# Reshaping a nanobody against a bacterial DUF523 protein

The site on this bacterial DUF523 domain-containing protein poses a problem of mixed chemistry. A strand and its neighbouring loops and helices present leucine, valine, proline and cysteine side chains, with acidic and other polar groups close by. A binder has to cover the nonpolar surface without leaving those polar groups cut off from both water and partners.

Target sequence: MITVSACLCGVNCRYDGRNSYHNALMEKLASEDFLPVCPEVLGGLSVPRTPARIIGGTGYNVLKGTARVINDKGRDVTGAFLKGAFAVLAILQEHSVSRCYVKDKSPSCGFGKGSLANNRITGVCSALLDQKGIQVIEIPSEK

Starting nanobody (VHH): DVQLQASGGGSVQAGGSLRLSCVASQNVSDFYLMGWYRQVPGSQRERVALIWDNFIQYAGSVEGRFTISRDNAKNSIYLQMNNLKPEDSAVYYCRAYGTGSYWGQGTQVTVSS

Here is the predicted structure of the unmutated complex.
Amino acid sequence: MITVSACLCGVNCRYDGRNSYHNALMEKLASEDFLPVCPEVLGGLSVPRTPARIIGGTGYNVLKGTARVINDKGRDVTGAFLKGAFAVLAILQEHSVSRCYVKDKSPSCGFGKGSLANNRITGVCSALLDQKGIQVIEIPSEK
Amino acid sequence: DVQLQASGGGSVQAGGSLRLSCVASQNVSDFYLMGWYRQVPGSQRERVALIWDNFIQYAGSVEGRFTISRDNAKNSIYLQMNNLKPEDSAVYYCRAYGTGSYWGQGTQVTVSS
């Protein structure tokens, strides 16, 4: 069993109510059992919702309590992001998931661990999954 | 407290049809993802079908024969099972994912050759 960020699967769960369907990934996974997940929906955030950013670091810093997630209206949504990240982890542990595919440039799902520039977003959920030894594979947005 | 009540199981001959229903104790729109799993004794539960808005996924073994649907007005999801085969015999479980993860009680499907 593997998991995939739900927007890559064509689910309309992005902050703007749209998706980021990824043709090449869906073709690659056509014969695989996978579970779509959206940490922000699991954390209780609506669709649509005000977009948010991590302030004060990366998803790792949010997990440590040294950074926060603030939306574009100035509201602190850190609690919802953490709740969603741990809900995803619980699902992965229940299904013995070893590998997940995540969307880039997301405060929940981004995973820029391999960037030498350290400018890439590592989201709250991806950081948690990485810390728990789950293989996180970032899928760049294209087309 | 969330409760999922699955029904519609039974015995049929190969080639027959059954329709499973799952009724939730709360509004099904509160669940982002719902679906059906099945279990043969001695095996792990396996995915049969998932539904989230326009996203629908089937196990390869049932694709083309089974159809999942969702009716928010009735707080229900359904699994229409056509052209049933003996290997479809299992206990079928409804599953819901929201703020937590929930299972329904199983309903037995038995397909005789």

Every structure here is computed, and every effect on binding is a prediction from how a model judged the interface, not a measurement. Numbering is sequential along each chain and follows no antibody scheme. Each mutant is made from the best design so far, the incumbent, and compared with it.

## Tyr97Trp/Gly98Trp

In CDR3, Tyr97 lies against target Leu35 and Ile91 and hydrogen-bonds to target His95, while Gly98 grazes target Leu42. With both turned into tryptophan, the mutant underperforms the start by a wide margin in silico. It cannot be placed on the target with confidence, so there are no new contacts to read. Two adjacent indoles may simply be too bulky.

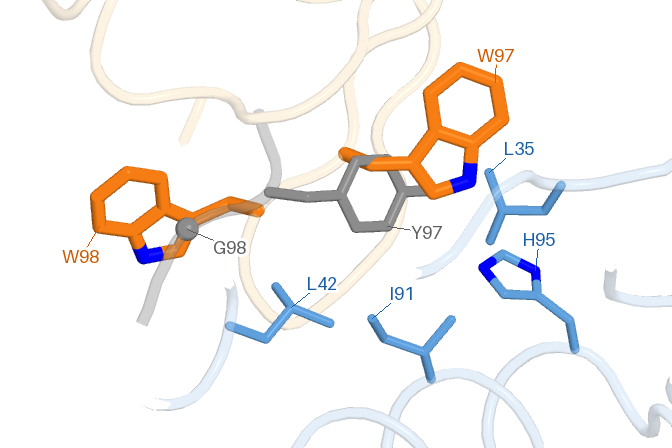
Tyr97Trp/Gly98Trp, with old side chains in gray, new ones in orange, and target Leu35, Leu42, Ile91 and His95 in blue. Throughout, dashed lines are the polar contacts of just the one model drawn; the text follows the consensus of the predictions, so the two can differ.

## Leu33Tyr/Arg95His

Leu33 of CDR1 rests on target strand residues Leu35 and Pro36, and Arg95 of CDR3 forms a salt bridge with Glu94 on a target helix. The pair underperforms in silico. Tyr33 keeps only Leu35, and the binder's new histidine finds no lasting partner. Histidine is shorter than arginine and mostly neutral, so the lost bridge is a plausible cost, though the tyrosine could also contribute.

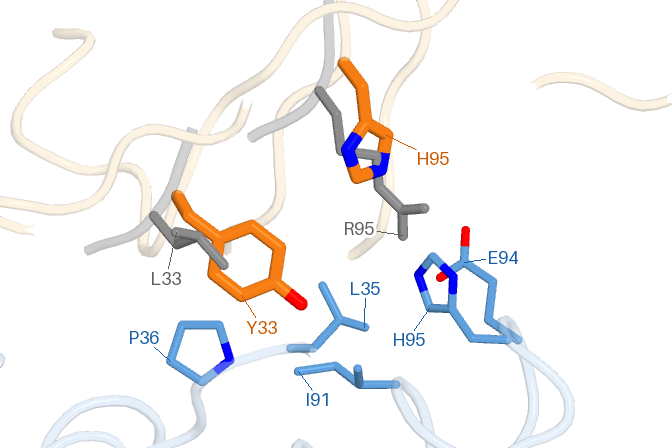
Leu33Tyr/Arg95His beside target Leu35, Pro36, Ile91, Glu94 and His95.

## Gln57Lys/Thr99Pro

Gln57 in CDR2 hydrogen-bonds to the backbone of target Phe34, and Thr99 in CDR3 brushes target Leu42 and Lys83. This mutant outperforms the start in silico, and both swaps carry forward. Lys57 lies along Phe34 and bonds to the backbone of target Ala30 and Glu32, while Pro99 stays peripheral. An amine on a flexible chain suits exposed loop carbonyls, although the two swaps are not separated here.

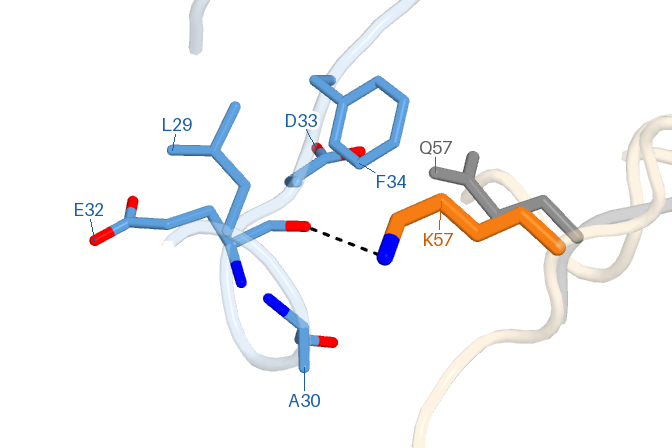
Gln57Lys with target Leu29, Ala30, Glu32, Asp33 and Phe34.

## Phe55Leu/Arg95Lys

Phe55 of CDR2 sits among target Cys9, Val11, Phe34 and Pro36, while Arg95 pairs with target Glu94. In silico the mutant draws level with the incumbent, which stays. Leu55 keeps those neighbours except Phe34, Lys95 keeps the salt bridge, and new hydrogen bonds appear elsewhere. Each swap seems to preserve the chemistry that matters, nonpolar at one position and positive at the other.

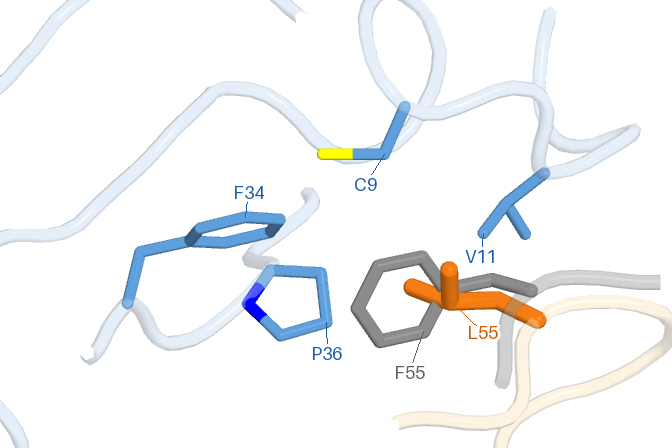
Phe55Leu among target Cys9, Val11, Phe34 and Pro36.

## Pro99Ala

Binder Pro99 only skims target Leu42 and Lys83. Alanine makes no appreciable difference in silico and is not kept. It has no persistent contact, though binder Tyr32 regains Leu42. The proline ring looks dispensable, which hints, without proving it, that the earlier gain comes from Lys57.

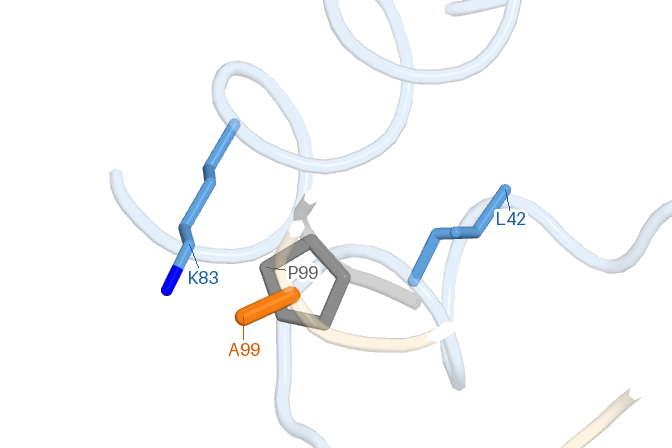
Pro99Ala near target Leu42 and Lys83.

## Leu50Pro/Asp53Ser

In CDR2, Leu50 leans on target Leu35, and Asp53 touches target Val11 and hydrogen-bonds to the backbone of target Asn12. Swapped together, they give a mutant that underperforms in silico. Pro50 still meets Leu35, but Ser53 hardly reaches Val11 or Asn12. The cost could lie in that lost hydrogen bond, or in proline restricting the backbone at the base of the loop.

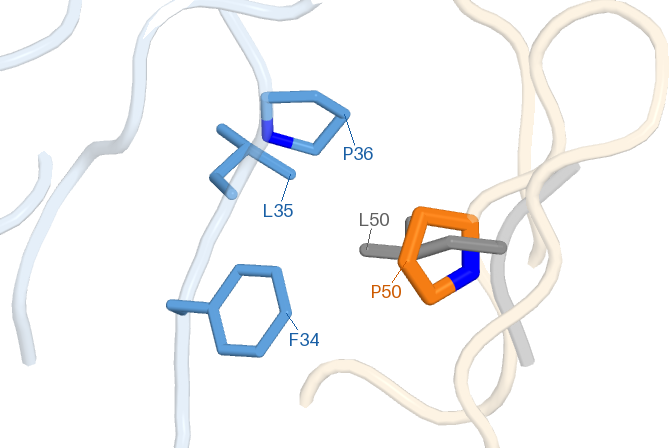
Leu50Pro against target Phe34, Leu35 and Pro36.

## Trp52Thr/Phe55Asp

Trp52 of CDR2 spans target Ala6, Val11, Pro36, Val37, Cys38 and Val41, and Phe55 covers the adjoining patch around target Cys9 and Phe34. The mutant underperforms the incumbent in silico. The nanobody shifts on the target, Thr52 keeps only Val11, Asp55 disengages, and binder Tyr32 picks up Ala6, Val11 and Val37. A carboxylate is probably a poor match for this nonpolar surface, but neither swap is isolated.

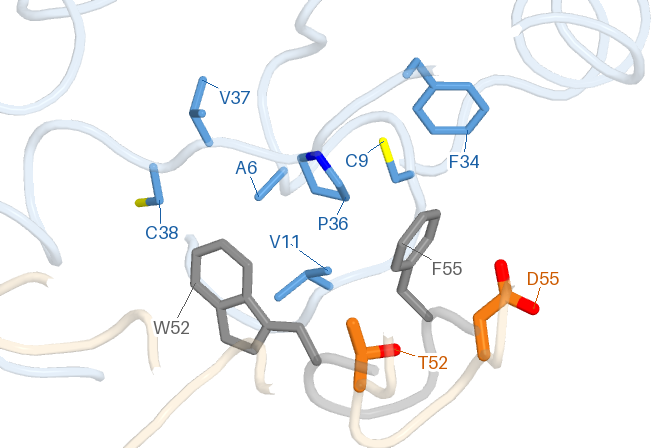
Trp52Thr/Phe55Asp with target Ala6, Cys9, Val11, Phe34, Pro36, Val37 and Cys38.

## Asp53Thr/Arg95Asp

Binder Asp53 holds the backbone of target Asn12, and Arg95 bridges to target Glu94. In silico, this combination underperforms. Thr53 makes only glancing contact with target Val11, and Asp95 has no stable partner. Both polar links are gone and an acid replaces the partner of a glutamate, losses that hydrogen bonds gained elsewhere apparently cannot offset.

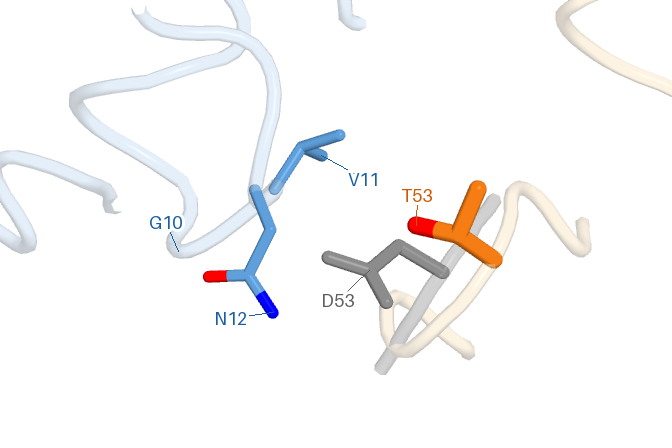
Asp53Thr beside target Gly10, Val11 and Asn12.

## Phe31Tyr/Asp53Glu

Phe31 in CDR1 has no consistent contact, while Asp53 sits at target Val11 and Asn12. The mutant outperforms the incumbent in silico and replaces it, with both swaps retained. Tyr31 reaches target Val47, Glu53 hydrogen-bonds to both the backbone and side chain of Asn12, and binder Tyr97 recovers its bond to target His95. Glutamate's extra methylene may give better reach to the loop, though either swap could account for the gain.

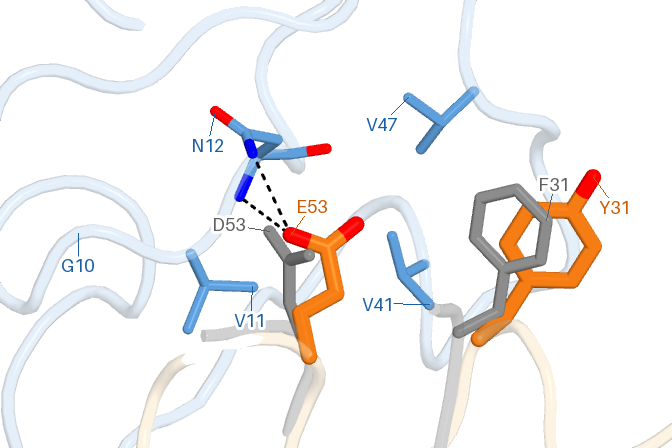
Phe31Tyr/Asp53Glu with target Gly10, Val11, Asn12, Val41 and Val47.

## Trp52Leu/Lys57Val

Binder Trp52 covers the broad patch around target Val11 and Pro36, while Lys57 lies on target Phe34 and bonds to the backbone of target Glu32. The result is roughly a tie in silico, so the incumbent stands. Leu52 retains just Val11 and Pro36, and Val57 scarcely meets Phe34. New contacts, including binder Tyr31 with target Val41 and binder Tyr97 with target Glu94, may compensate.

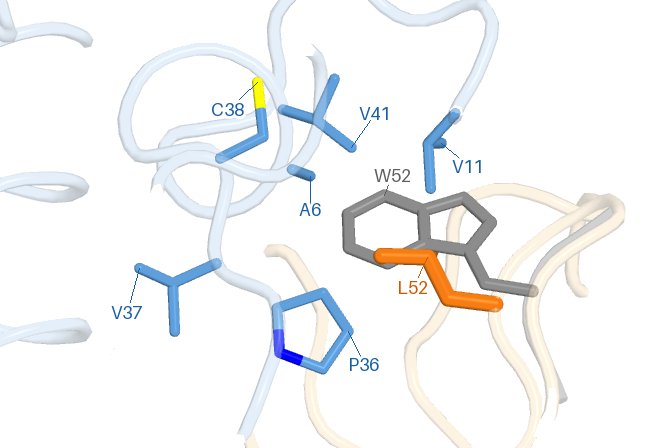
Trp52Leu over target Ala6, Val11, Pro36, Val37, Cys38 and Val41.

## Trp52Ile

Here Trp52, on the same nonpolar patch, is swapped alone. The mutant performs on a par with the incumbent in silico and is set aside. Ile52 touches only target Val11 and Pro36, while binder Tyr31 gains target Val41 and binder Leu33 gains target Leu35. The indole's extensive contact seems to bring little net benefit.

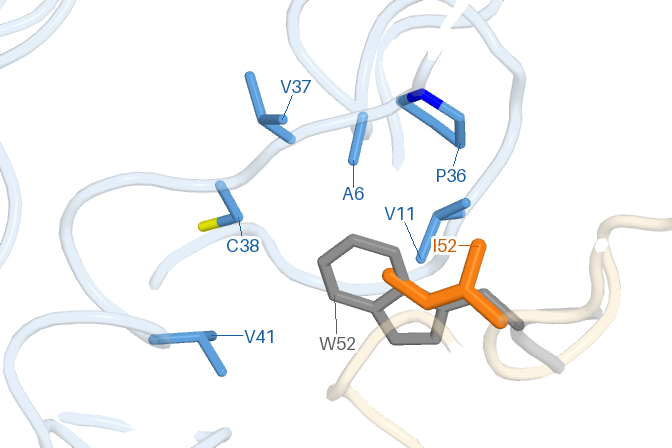
Trp52Ile with target Ala6, Val11, Pro36, Val37, Cys38 and Val41.

## Glu53Met

Binder Glu53 hydrogen-bonds to target Asn12. Methionine neither outperforms nor underperforms it in silico, and glutamate stays. Met53 gives up the hydrogen bonds and lies across target Val11, Asn12, Cys13 and Val41. Nonpolar contact can apparently stand in for them, suggesting that length matters more here than charge.

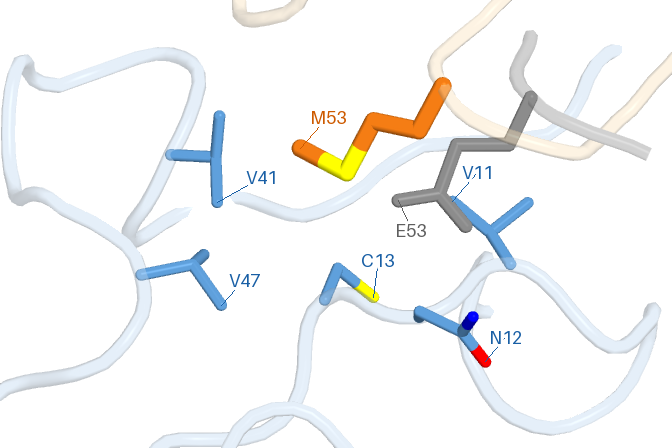
Glu53Met among target Val11, Asn12, Cys13, Val41 and Val47.

## Arg95Lys

In this incumbent, binder Arg95 both bridges to target Glu94 and hydrogen-bonds to target His95. Lysine comes out about even in silico and is not adopted. It keeps the salt bridge and drops the bond to the histidine, so the charge pair is probably the useful part.

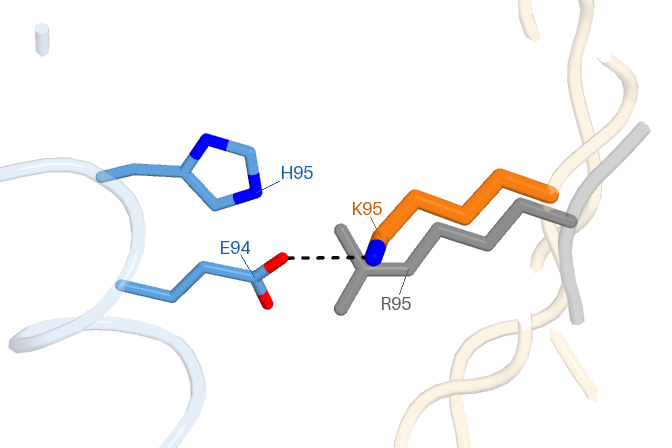
Arg95Lys facing target Glu94 and His95.

## Leu50Arg

Binder Leu50 makes a nonpolar contact with target Leu35. The arginine mutant underperforms in silico. Yet Arg50 keeps that contact, adds a salt bridge to target Asp33 and bonds to the backbone of target Phe34. Binder Arg95 loses its bond to target His95, but that loss is tolerated elsewhere, so the contacts do not explain the result. Stripping water from the arginine might cost more than its new bonds repay.

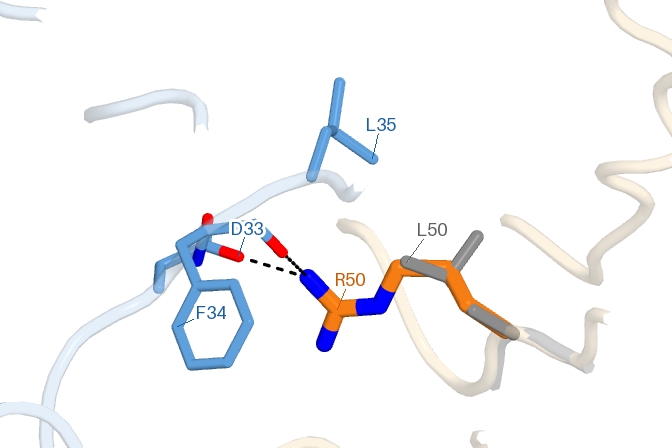
Leu50Arg alongside target Asp33, Phe34 and Leu35.

## Tyr31Gln/Pro99Tyr

Binder Tyr31 rests on target Val47, and Pro99 lightly brushes target Leu42, Lys83 and Ala87. Performance in silico is essentially unchanged, and neither swap is kept. Gln31 still reaches Val47, while Tyr99 finds no regular partner. Position 31 does not appear to need a ring, and position 99 again looks permissive.

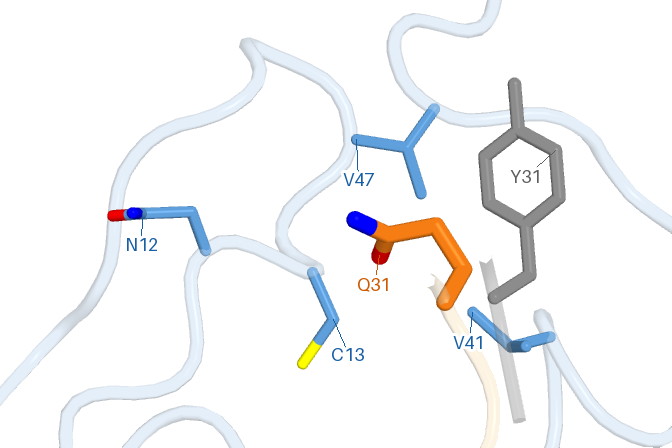
Tyr31Gln near target Asn12, Cys13, Val41 and Val47.

## Leu33Trp

Binder Leu33 sits on Pro36 of the target strand. This single swap underperforms heavily in silico. Trp33 contacts target Ile91 instead, binder Leu50 trades target Leu35 for Pro36, and framework Arg47 loses target Met1. The indole probably does not fit the leucine's space and disturbs its neighbours, a reading consistent with the earlier mutant carrying tyrosine here.

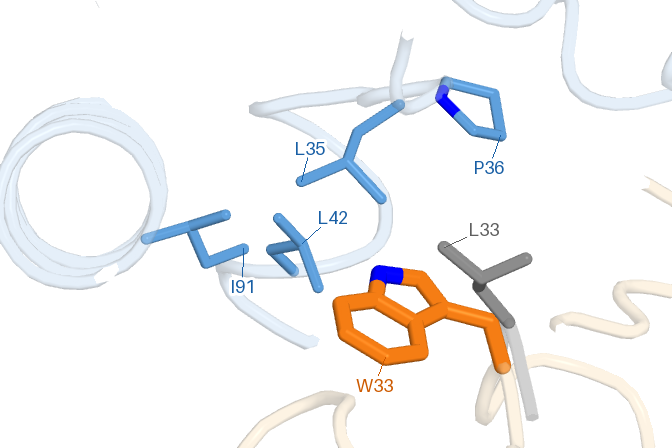
Leu33Trp with target Leu35, Pro36, Leu42 and Ile91.

## Trp52Ala

Binder Trp52 still spans target Ala6, Val11, Pro36, Val37, Cys38 and Val41. With alanine there, the mutant outperforms the incumbent in silico and takes its place. Ala52 touches only Val11, but binder Tyr32 gains Ala6, Val11 and a hydrogen bond to the Pro36 backbone. Hydrogen bonds to target His95 and the backbone of target Asn12 are lost.

The likely explanation is that alanine makes room for Tyr32, which offers the patch both a ring and a hydroxyl. Leucine and isoleucine bring no such change. Threonine brings part of it, but in a mutant that also carries Phe55Asp, which may mask any benefit.

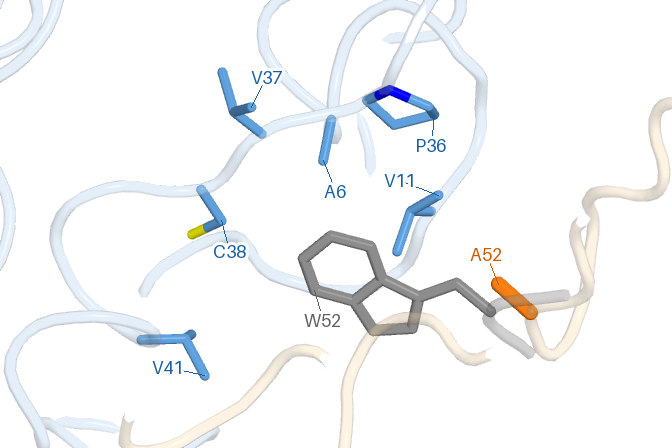
Trp52Ala beside target Ala6, Val11, Pro36, Val37, Cys38 and Val41.

## Phe31Tyr/Trp52Ala/Asp53Glu/Gln57Lys/Thr99Pro

These swaps together make the best design of the run, which far outperforms the start in silico and has a confidently predicted interface.

Final sequence: DVQLQASGGGSVQAGGSLRLSCVASQNVSDYYLMGWYRQVPGSQRERVALIAENFIKYAGSVEGRFTISRDNAKNSIYLQMNNLKPEDSAVYYCRAYGPGSYWGQGTQVTVSS

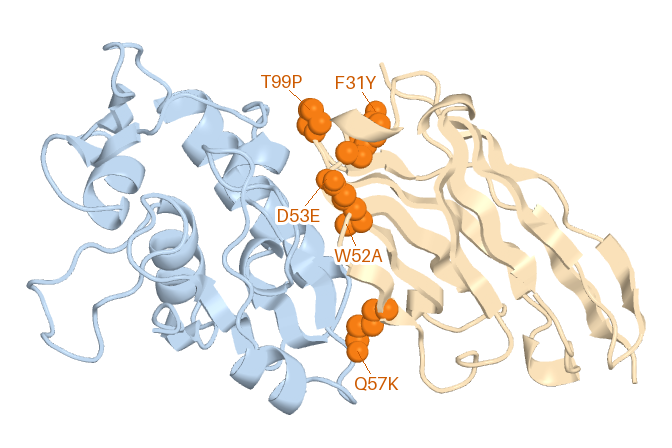
The whole final complex, with the target in pale blue, the binder in pale orange and side chains that differ from the start as orange spheres.

## What this target wants

The predictions favor a well-fitted nonpolar centre. Binder Tyr32 covers target Ala6, Val11, Val37, Cys38, Val41 and Leu42 and bonds to the backbone of target Pro36 and Cys38, apparently helped by a small side chain at binder position 52. Leucines at binder positions 33 and 50 meet the target strand, and position 55 suits a hydrophobic residue such as phenylalanine or leucine. In CDR3, Tyr97 covers target Leu35 and Ile91, while Gly98 and Gly100 bond backbone to backbone with target Leu42.

Around that centre, they favor arginine or lysine at binder position 95 for target Glu94, and a long side chain at 53 to reach target Asn12. Lys57 suits the backbone of target Ala30 and Glu32 but does not look essential. Framework Arg47 pairs with target Asp33, though no swap tests it, and binder positions 31 and 99 tolerate variety.

The predictions most clearly disfavor tryptophan at 33 and arginine at 50. Paired swaps also caution against tryptophans at 97 and 98, proline at 50, serine or threonine at 53, an acid at 55, and loss of the positive charge at 95. More contacts from one side chain need not mean better predicted binding, and here a small residue that leaves room for its neighbour can be the better choice.